# Mutating a minibinder against a Microcystis DUF1830 protein

The target is a DUF1830 domain-containing protein from the cyanobacterium Microcystis, and the sequence used here may represent just one domain. Its binding site spans strands, adjoining loops and a helical stretch near the C-terminus.

Target sequence: MSKATVNQAIINCVYVNRTEKTAILKIDFMGQWLERVVEPGEDFCFKAPEGGHLDIFTYEMAAMILEHRIPCRELAI

Starting design, a helical minibinder of 72 residues: GEPISFQRFYNYSKRAYNGSDPEMSPSRRLRLLERIYDRALARGISAADLEAIMAAPGGERAFRRLVEELAQ

A model of the two together, with the target as the first chain:
């Protein structure tokens, strides 16, 4: 069975890293992973479907830990 | 009214300020904006107030004036 296709509006988003740690952002955009590193105080602008989520990872004790999953609608410009 | 989140305030700032001061680090700029945001909350400026400003013609300039006033 093929996977159902979902049409969603594409929104423009911004994430700002308010922490003192390097953040690794991962988003699944249309079946393709986007991965970006955002340093403290920096931001990153990206496109996402309305129902998308942004995963934010940091390193703890040399392991990459998922810190937060943010609905992209909350980051819309 | 409901207070605006920092994320929404940051987004308005991103729209209103199309360039950044190359002499100010991203972290210093973020800390300054966080202080201005705290002042906006202290004055009771709501999410609806800021949405109205940004929806009107010239809203980016009005938002910049507000930020400058809150900065000092």
């Amino acid at each position: 069975m093929s996977k159902a296709t979902v049409n969603q509006a594409i929104i423009n988003c911004v994430y700002v890293n308010r922490t003192e740690k390097t953040a690794i952002l991962k988003i699944d955009f249309m079946g393709q992973w986007l991965e970006r590193v955002v340093e403290p105080g920096e931001d990153f602008c990206f496109k996402a479907p309305e129902g998308g989520h942004l995963d934010i990872f940091t390193y703890e004790m040399a392991a990459m830990i998922l810190e937060h999953r943010i609905p992209c609608r909350e980051l819309a410009i | 009214g409901e207070p605006i989140s920092f994320q929404r305030f940051y987004n308005y700032s991103k729209r209103a300020y199309n360039g950044s001061d190359p002499e100010m680090s991203p972290s210093r700029r973020l800390r300054l904006l966080e202080r201005i945001y705290d002042r906006a909350l202290a004055r009771g400026i709501s999410a609806a107030d800021l949405e109205a400003i940004m929806a009107a013609p010239g809203g980016e300039r009005a938002f910049r004036r507000l930020v400058e006033e809150l900065a000092q």

At this site, the target offers hydrophobic side chains such as V14, V16 and L75, charged ones such as R18, E42 and D43, and exposed backbone. The starting binder meets it with F6, Q7, Y10, N11 and K14 on helix 1, and P26, S27, L30, R31 and E34 on helix 2. Mutations always refer to the binder.

All structures here are computed, so every effect on binding is a prediction rather than a measurement.

## E34N

E34N leaves predicted binding essentially unchanged. On helix 2, the glutamate's salt bridge with target R18 becomes a hydrogen bond from asparagine, suggesting that a neutral polar partner can serve here. Small contact gains and losses occur elsewhere, and the starting design remains the running best.

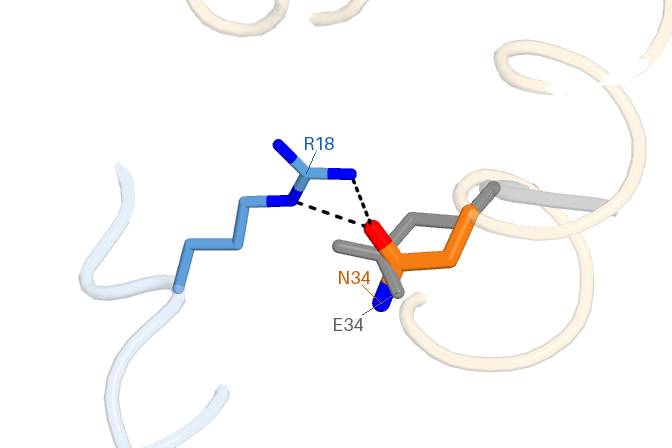
E34N beside target R18, with the old side chain in gray, the new one in orange and target residues in blue. These views use one predicted model apiece and draw its polar contacts as dashes; the discussion ignores those that don't recur across predictions.

## F6V

The F6V mutant ranks far lower. The original phenylalanine on helix 1 lies against target R18, whereas with valine the binder has no reliable placement. A short, branched side chain probably cannot replace the broad face that a ring offers to arginine.

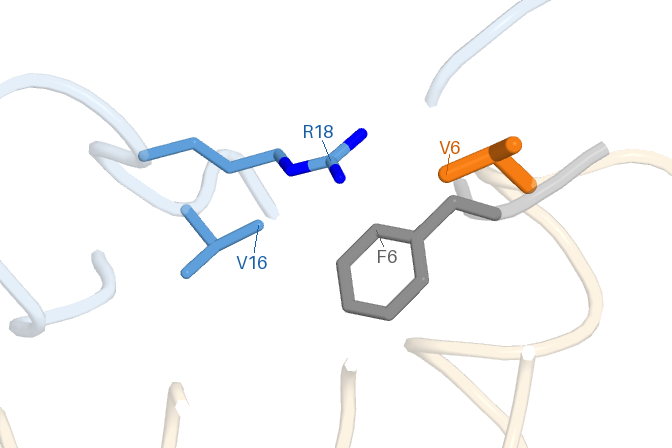
F6V, overlaid on the earlier design's pose, with target V16 and R18.

## F6D

With F6D, predicted binding is much weaker. Aspartate could in principle pair with target R18, which the phenylalanine rests against, but no convincing complex forms in the model. Opposite charge appears to be a poor substitute for the ring's packing.

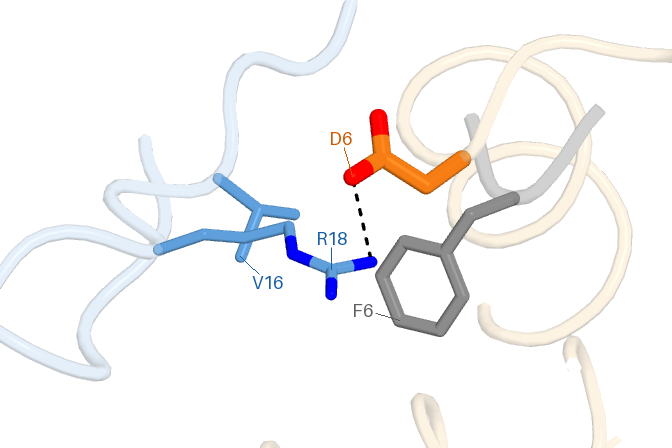
F6D near target V16 and R18.

## Y10T+K14L+R15K+P26S

Y10T+K14L+R15K+P26S gives a far poorer predicted binder. In the running best, binder Y10 touches target V16 and hydrogen-bonds to D43, binder K14 forms a salt bridge with that same aspartate, and binder P26 rests on target E42. Binder R15 has no consistent partner. The mutant's placement is uncertain, and the loss cannot be assigned to any one of these mutations.

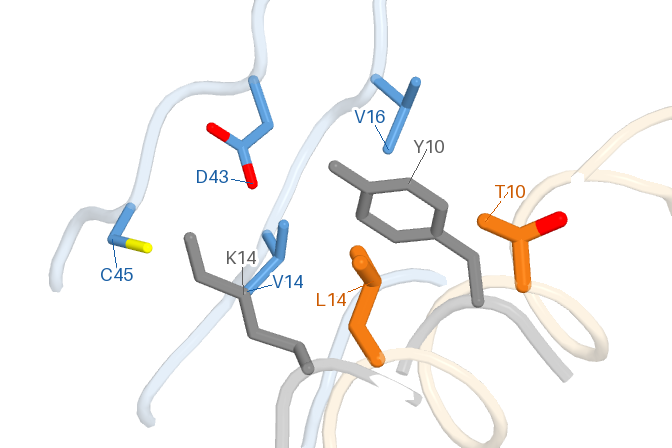
Y10T and K14L with target V14, V16, D43 and C45.

## F6S

F6S is predicted to destabilize the complex severely. Small, polar serine replaces the ring that covers target R18, and the model no longer settles on a binding arrangement. As with valine and aspartate, lost packing surface is a likely cause.

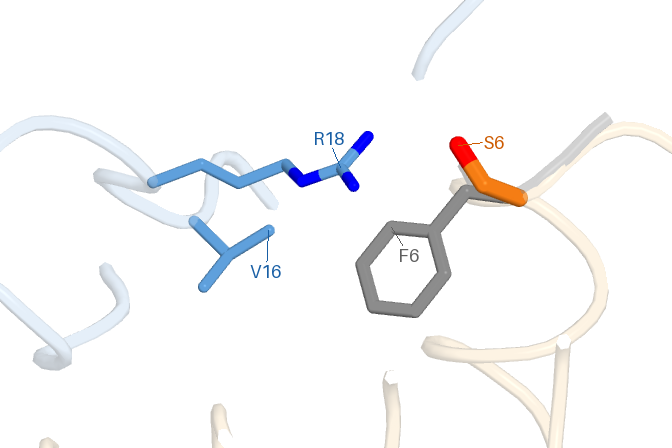
F6S, superimposed on the earlier design's pose, beside target V16 and R18.

## Y10K

The modelled interface deteriorates sharply with Y10K. This helix 1 tyrosine packs against target V16 and D43 while also hydrogen-bonding to the aspartate. Lysine complements that charge, yet the mutant has no dependable pose. A flexible chain probably cannot reproduce a rigid ring tipped with a hydroxyl.

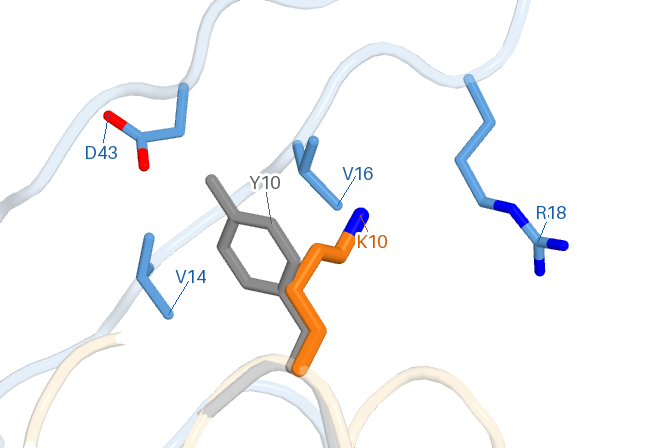
Y10K, placed on the earlier design's pose, with target V14, V16, R18 and D43.

## F6R

F6R ranks far below the running best. Phenylalanine's contact with target R18 gives way to an unresolved docking arrangement. Arginine has ample length, but it brings a positive charge toward another arginine and lacks the hydrophobic ring, either of which could explain the result.

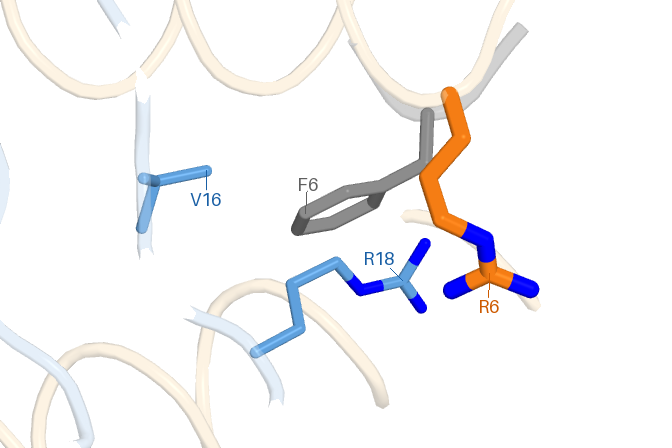
F6R near target V16 and R18, overlaid on the earlier design's pose.

## F6W+N11F+L30Y+R31Y

Predicted binding is far weaker for F6W+N11F+L30Y+R31Y. Beforehand, binder F6 lies against target R18 and binder L30 against target V16 and R18. Binder N11 and R31 hydrogen-bond to the target backbone at A76 and R18, respectively. With aromatic replacements at all these positions, the binder cannot be placed with confidence. Crowding and lost hydrogen bonds are plausible causes, but the individual effects are unknown. The starting design is still the running best.

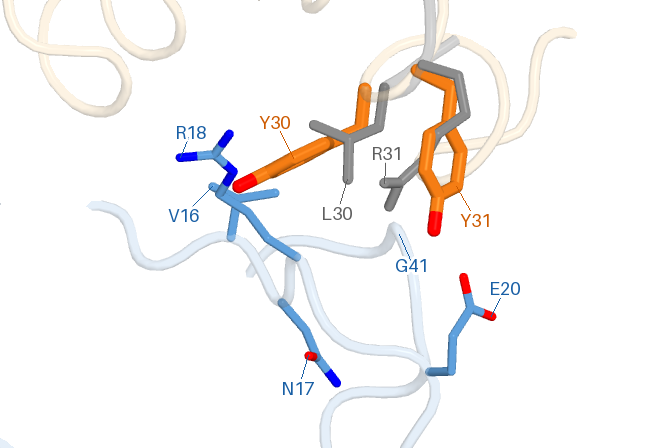
L30Y and R31Y, superimposed on the earlier design's pose, with target V16, N17, R18, E20 and G41.

## K14L

K14L alone makes a far better predicted binder. This helix 1 position gives up its salt bridge with target D43 and instead packs against target V14. Leucine probably gains more by covering that hydrophobic side chain than lysine gains from a charge pair competing with water.

Other contacts adjust too: binder R8 reaches target E74, binder P26 touches target D43, and binder N11 takes over from Q7 in bonding to the backbone of target V14. K14L is carried forward. Its earlier appearance in a much poorer combination shows how other mutations can mask a useful one.

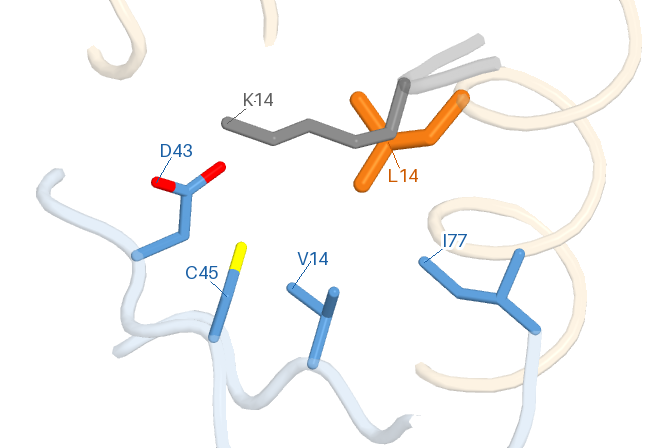
K14L with target V14, D43, C45 and I77.

## R29Y

R29Y ranks far lower than the K14L design. In that running best, R29 on helix 2 forms a salt bridge with target D43, while tyrosine finds no lasting contact. Binder P26 also loses touch with target D43, and binder S27 loses its hydrogen bonds to target G41. The damage seems to extend beyond the charge pair to the seating of the start of helix 2.

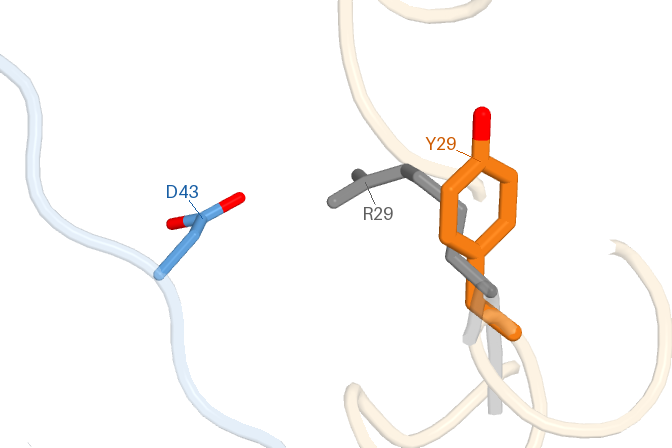
R29Y and target D43.

## F6V on the K14L background

On this background, F6V is again predicted to destabilize the complex greatly. The phenylalanine now contacts both target V16 and R18, and valine leaves the binder without a well-defined pose. The added packing from binder L14 apparently cannot make up for the missing ring.

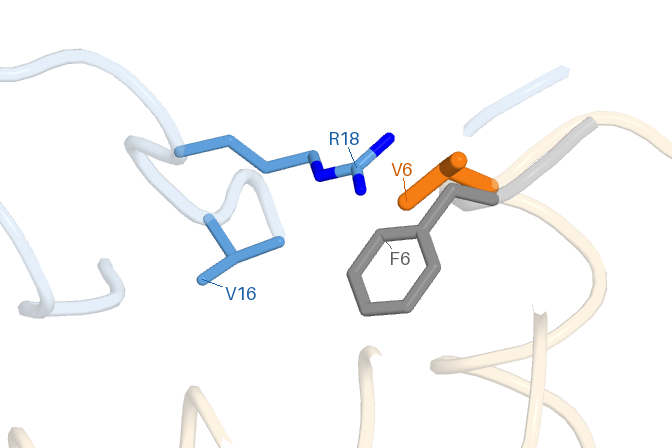
F6V, placed on the earlier design's pose, next to target V16 and R18.

## N11S

The modelled interface improves with N11S. Asparagine on helix 1 touches target V14 and hydrogen-bonds to the backbone of V14 and L75; serine keeps only the link to L75. Meanwhile, binder Y10 gains packing against target V14, and binder R8 bonds to the backbone of target A76. The smaller polar residue may let its neighbors fit more closely. The running best now carries K14L+N11S.

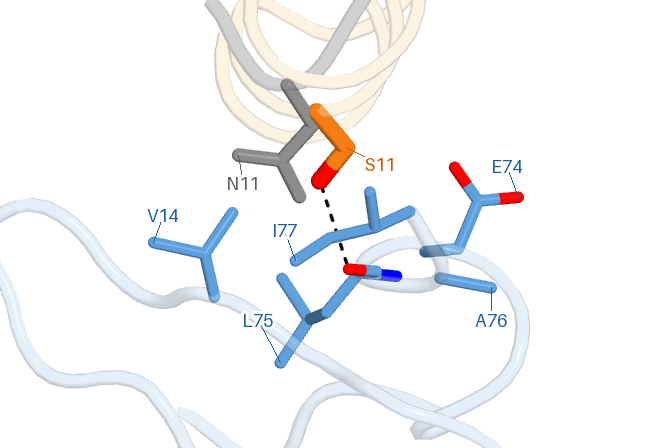
N11S with target V14, E74, L75, A76 and I77.

## F6E

F6E yields a much poorer predicted binder. The ring that spans target V16 and R18 is replaced by a carboxylate, and no trustworthy pose emerges. Glutamate reaches farther than aspartate but fares similarly, supporting the inference that this position needs nonpolar surface more than a countercharge.

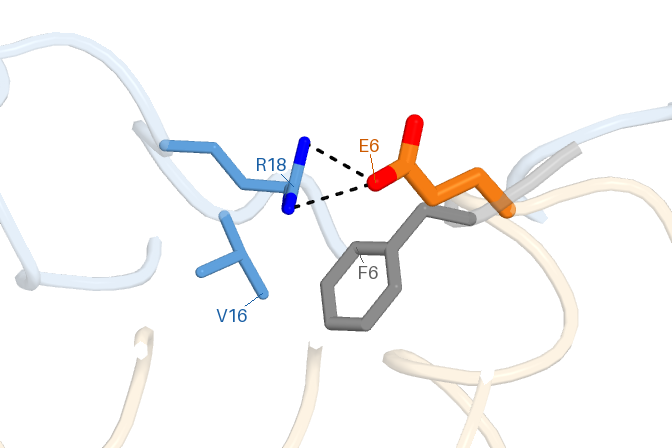
F6E beside target V16 and R18.

## S11N+P26S+L32K+S46K

S11N+P26S+L32K+S46K ranks lower than the running best. The restored asparagine regains its backbone bond to target V14, while binder Y10 loses its packing there. Binder S26 keeps proline's contact with target E42 and adds a hydrogen bond to the backbone of G41. Binder positions 32, on helix 2, and 46, in a loop, have no regular target contact before or after. Reversing the helpful N11S is a plausible cause, though the other mutations may contribute.

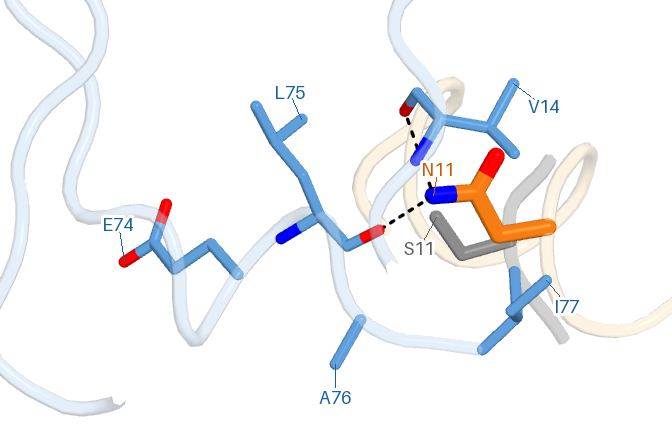
S11N with target V14, E74, L75, A76 and I77.

## Y17E+P26S+E51D+E68R

Predicted binding is stronger with Y17E+P26S+E51D+E68R. Of these positions, only 26 consistently meets the target: proline rests on target E42, whereas serine also touches D43 and hydrogen-bonds to the backbone of G41. Binder positions 17, 51 and 68 lie on helices 1, 3 and 4. Elsewhere, binder R8 trades backbone bonds to target R73 and A76 for a salt bridge with E74.

Serine's ability to donate a hydrogen bond is a tempting explanation, but P26S also occurs in lower-ranking combinations and is not isolated here. All four mutations join the running best.

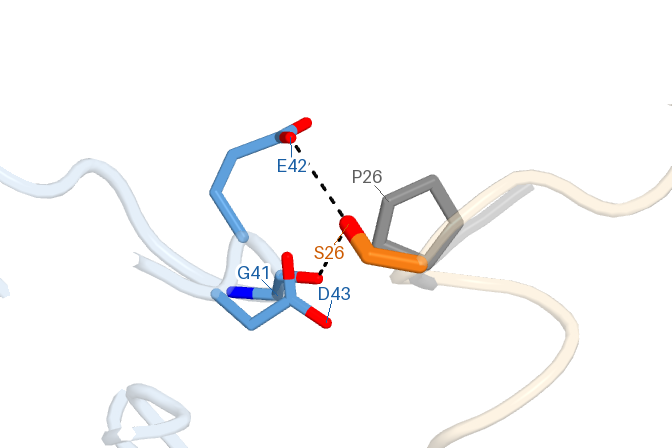
P26S beside target G41, E42 and D43.

## L30V

L30V is predicted to destabilize the complex. Leucine on helix 2 spans target V16 and R18; valine keeps V16 but contacts G41 and E42 in place of R18. Binder Q7 leaves target Y15 and moves its backbone bond from target V16 to V14, and binder S5 loses its bond to target E74. New contacts, including a salt bridge from binder R29 to target D43, do not compensate. Valine's shorter reach may alter how both helices sit.

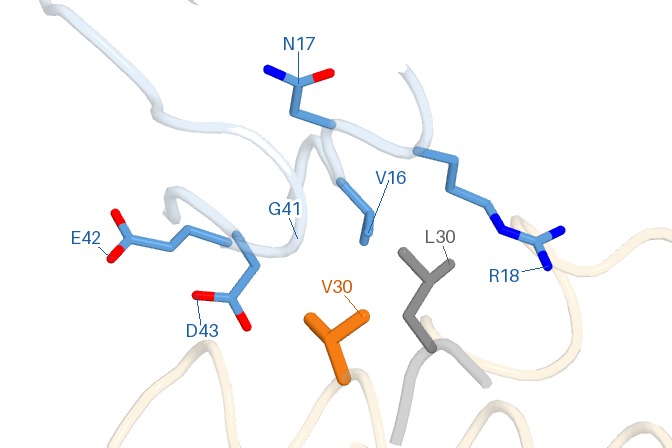
L30V with target V16, N17, R18, G41, E42 and D43.

## Q7L

With Q7L, the modelled interface deteriorates greatly. This helix 1 glutamine packs against target Y15 and L75 and hydrogen-bonds to the backbone of V16. In the mutant the binder shifts, and leucine only grazes target K26. Binder F6 loses contact with target V16, and binder R8 loses its salt bridge with target E74. Leucine is similar in size but has no amide, suggesting that the hydrogen bond helps position the helix.

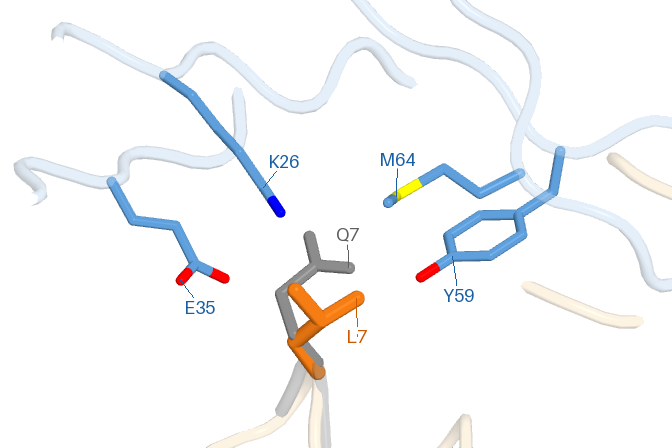
Q7L, with the old binder overlaid on the new pose, and target K26, E35, Y59 and M64.

## Q7V

The Q7V mutant ranks far lower. Valine's side chain cannot make glutamine's bond to the backbone of target V16 and has less reach toward Y15 and L75, and the binder's position becomes uncertain. Both hydrophobic replacements point to a need for a polar tip here.

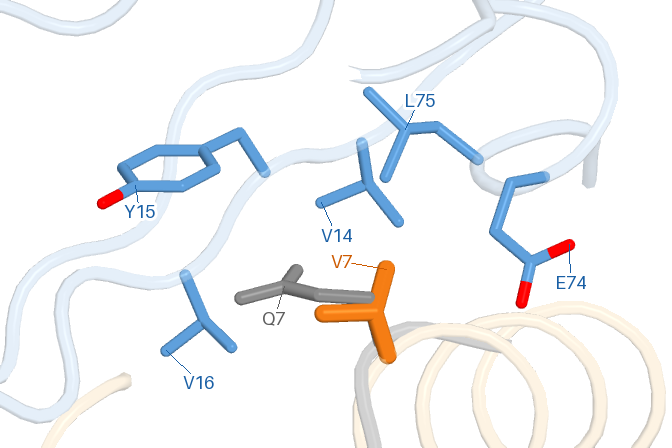
Q7V, superimposed on the earlier design's pose, with target V14, Y15, V16, E74 and L75.

## L30I

L30I gives weaker predicted binding. Isoleucine retains leucine's contact with target V16 but touches E42 instead of R18. Binder S26 loses its bond to target G41 and its packing against D43, although binder R29 gains a salt bridge with that aspartate. Both isoleucine and valine branch close to the backbone and lose the arginine contact, so shape probably matters beyond hydrophobicity alone.

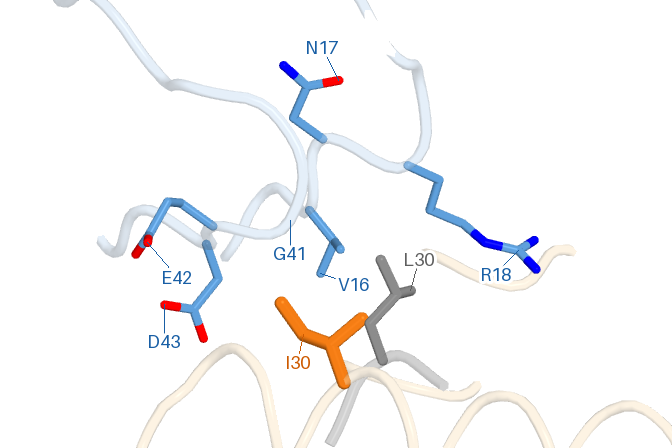
L30I with target V16, N17, R18, G41, E42 and D43.

## N11S+K14L+Y17E+P26S+E51D+E68R

The best design overall carries N11S+K14L+Y17E+P26S+E51D+E68R. It ranks far higher than the starting design, and its interface is modelled with confidence.

Final sequence: GEPISFQRFYSYSLRAENGSDPEMSSSRRLRLLERIYDRALARGISAADLDAIMAAPGGERAFRRLVRELAQ

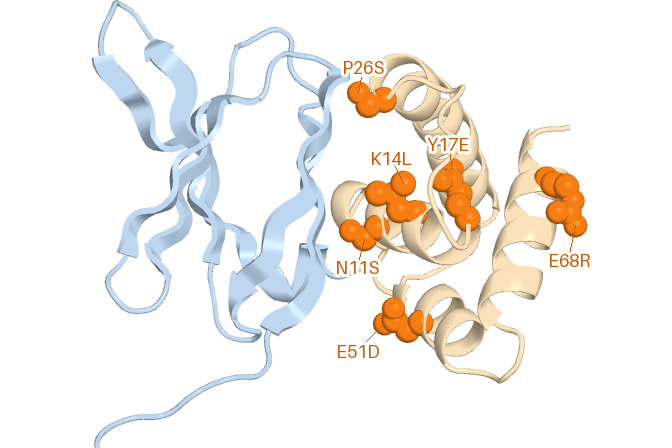
The final complex, with the target in pale blue, the binder in pale orange and side chains that differ from the start as orange spheres.

## What this target wants from a binder

The predictions favor well-shaped nonpolar cover over target V14, V16 and the side chain of R18. On the binder, that means phenylalanine at 6, leucines at 14 and 30, and tyrosine at 10, which also hydrogen-bonds to target D43.

Around this patch, they favor polar residues that engage the target backbone: glutamine at 7 for target V16, and a small serine at 11 for target L75. Binder S26 and S27 bond to target G41, binder S5 and R8 engage target E74, and binder R15 rests on target I77, though their separate contributions are untested. Binder position 34 accepts either glutamate or asparagine opposite target R18 in the starting design.

The predictions argue against small or charged residues at binder position 6, leucine or valine at 7, lysine at 10, tyrosine in place of R29, beta-branched residues at 30, and introducing several bulky aromatics together. Above all, they disfavor giving up fitted packing for a potential salt bridge: at binder positions 6, 10 and 14, the residue that covers the target's hydrophobic surface ranks far above the one that complements a nearby charge.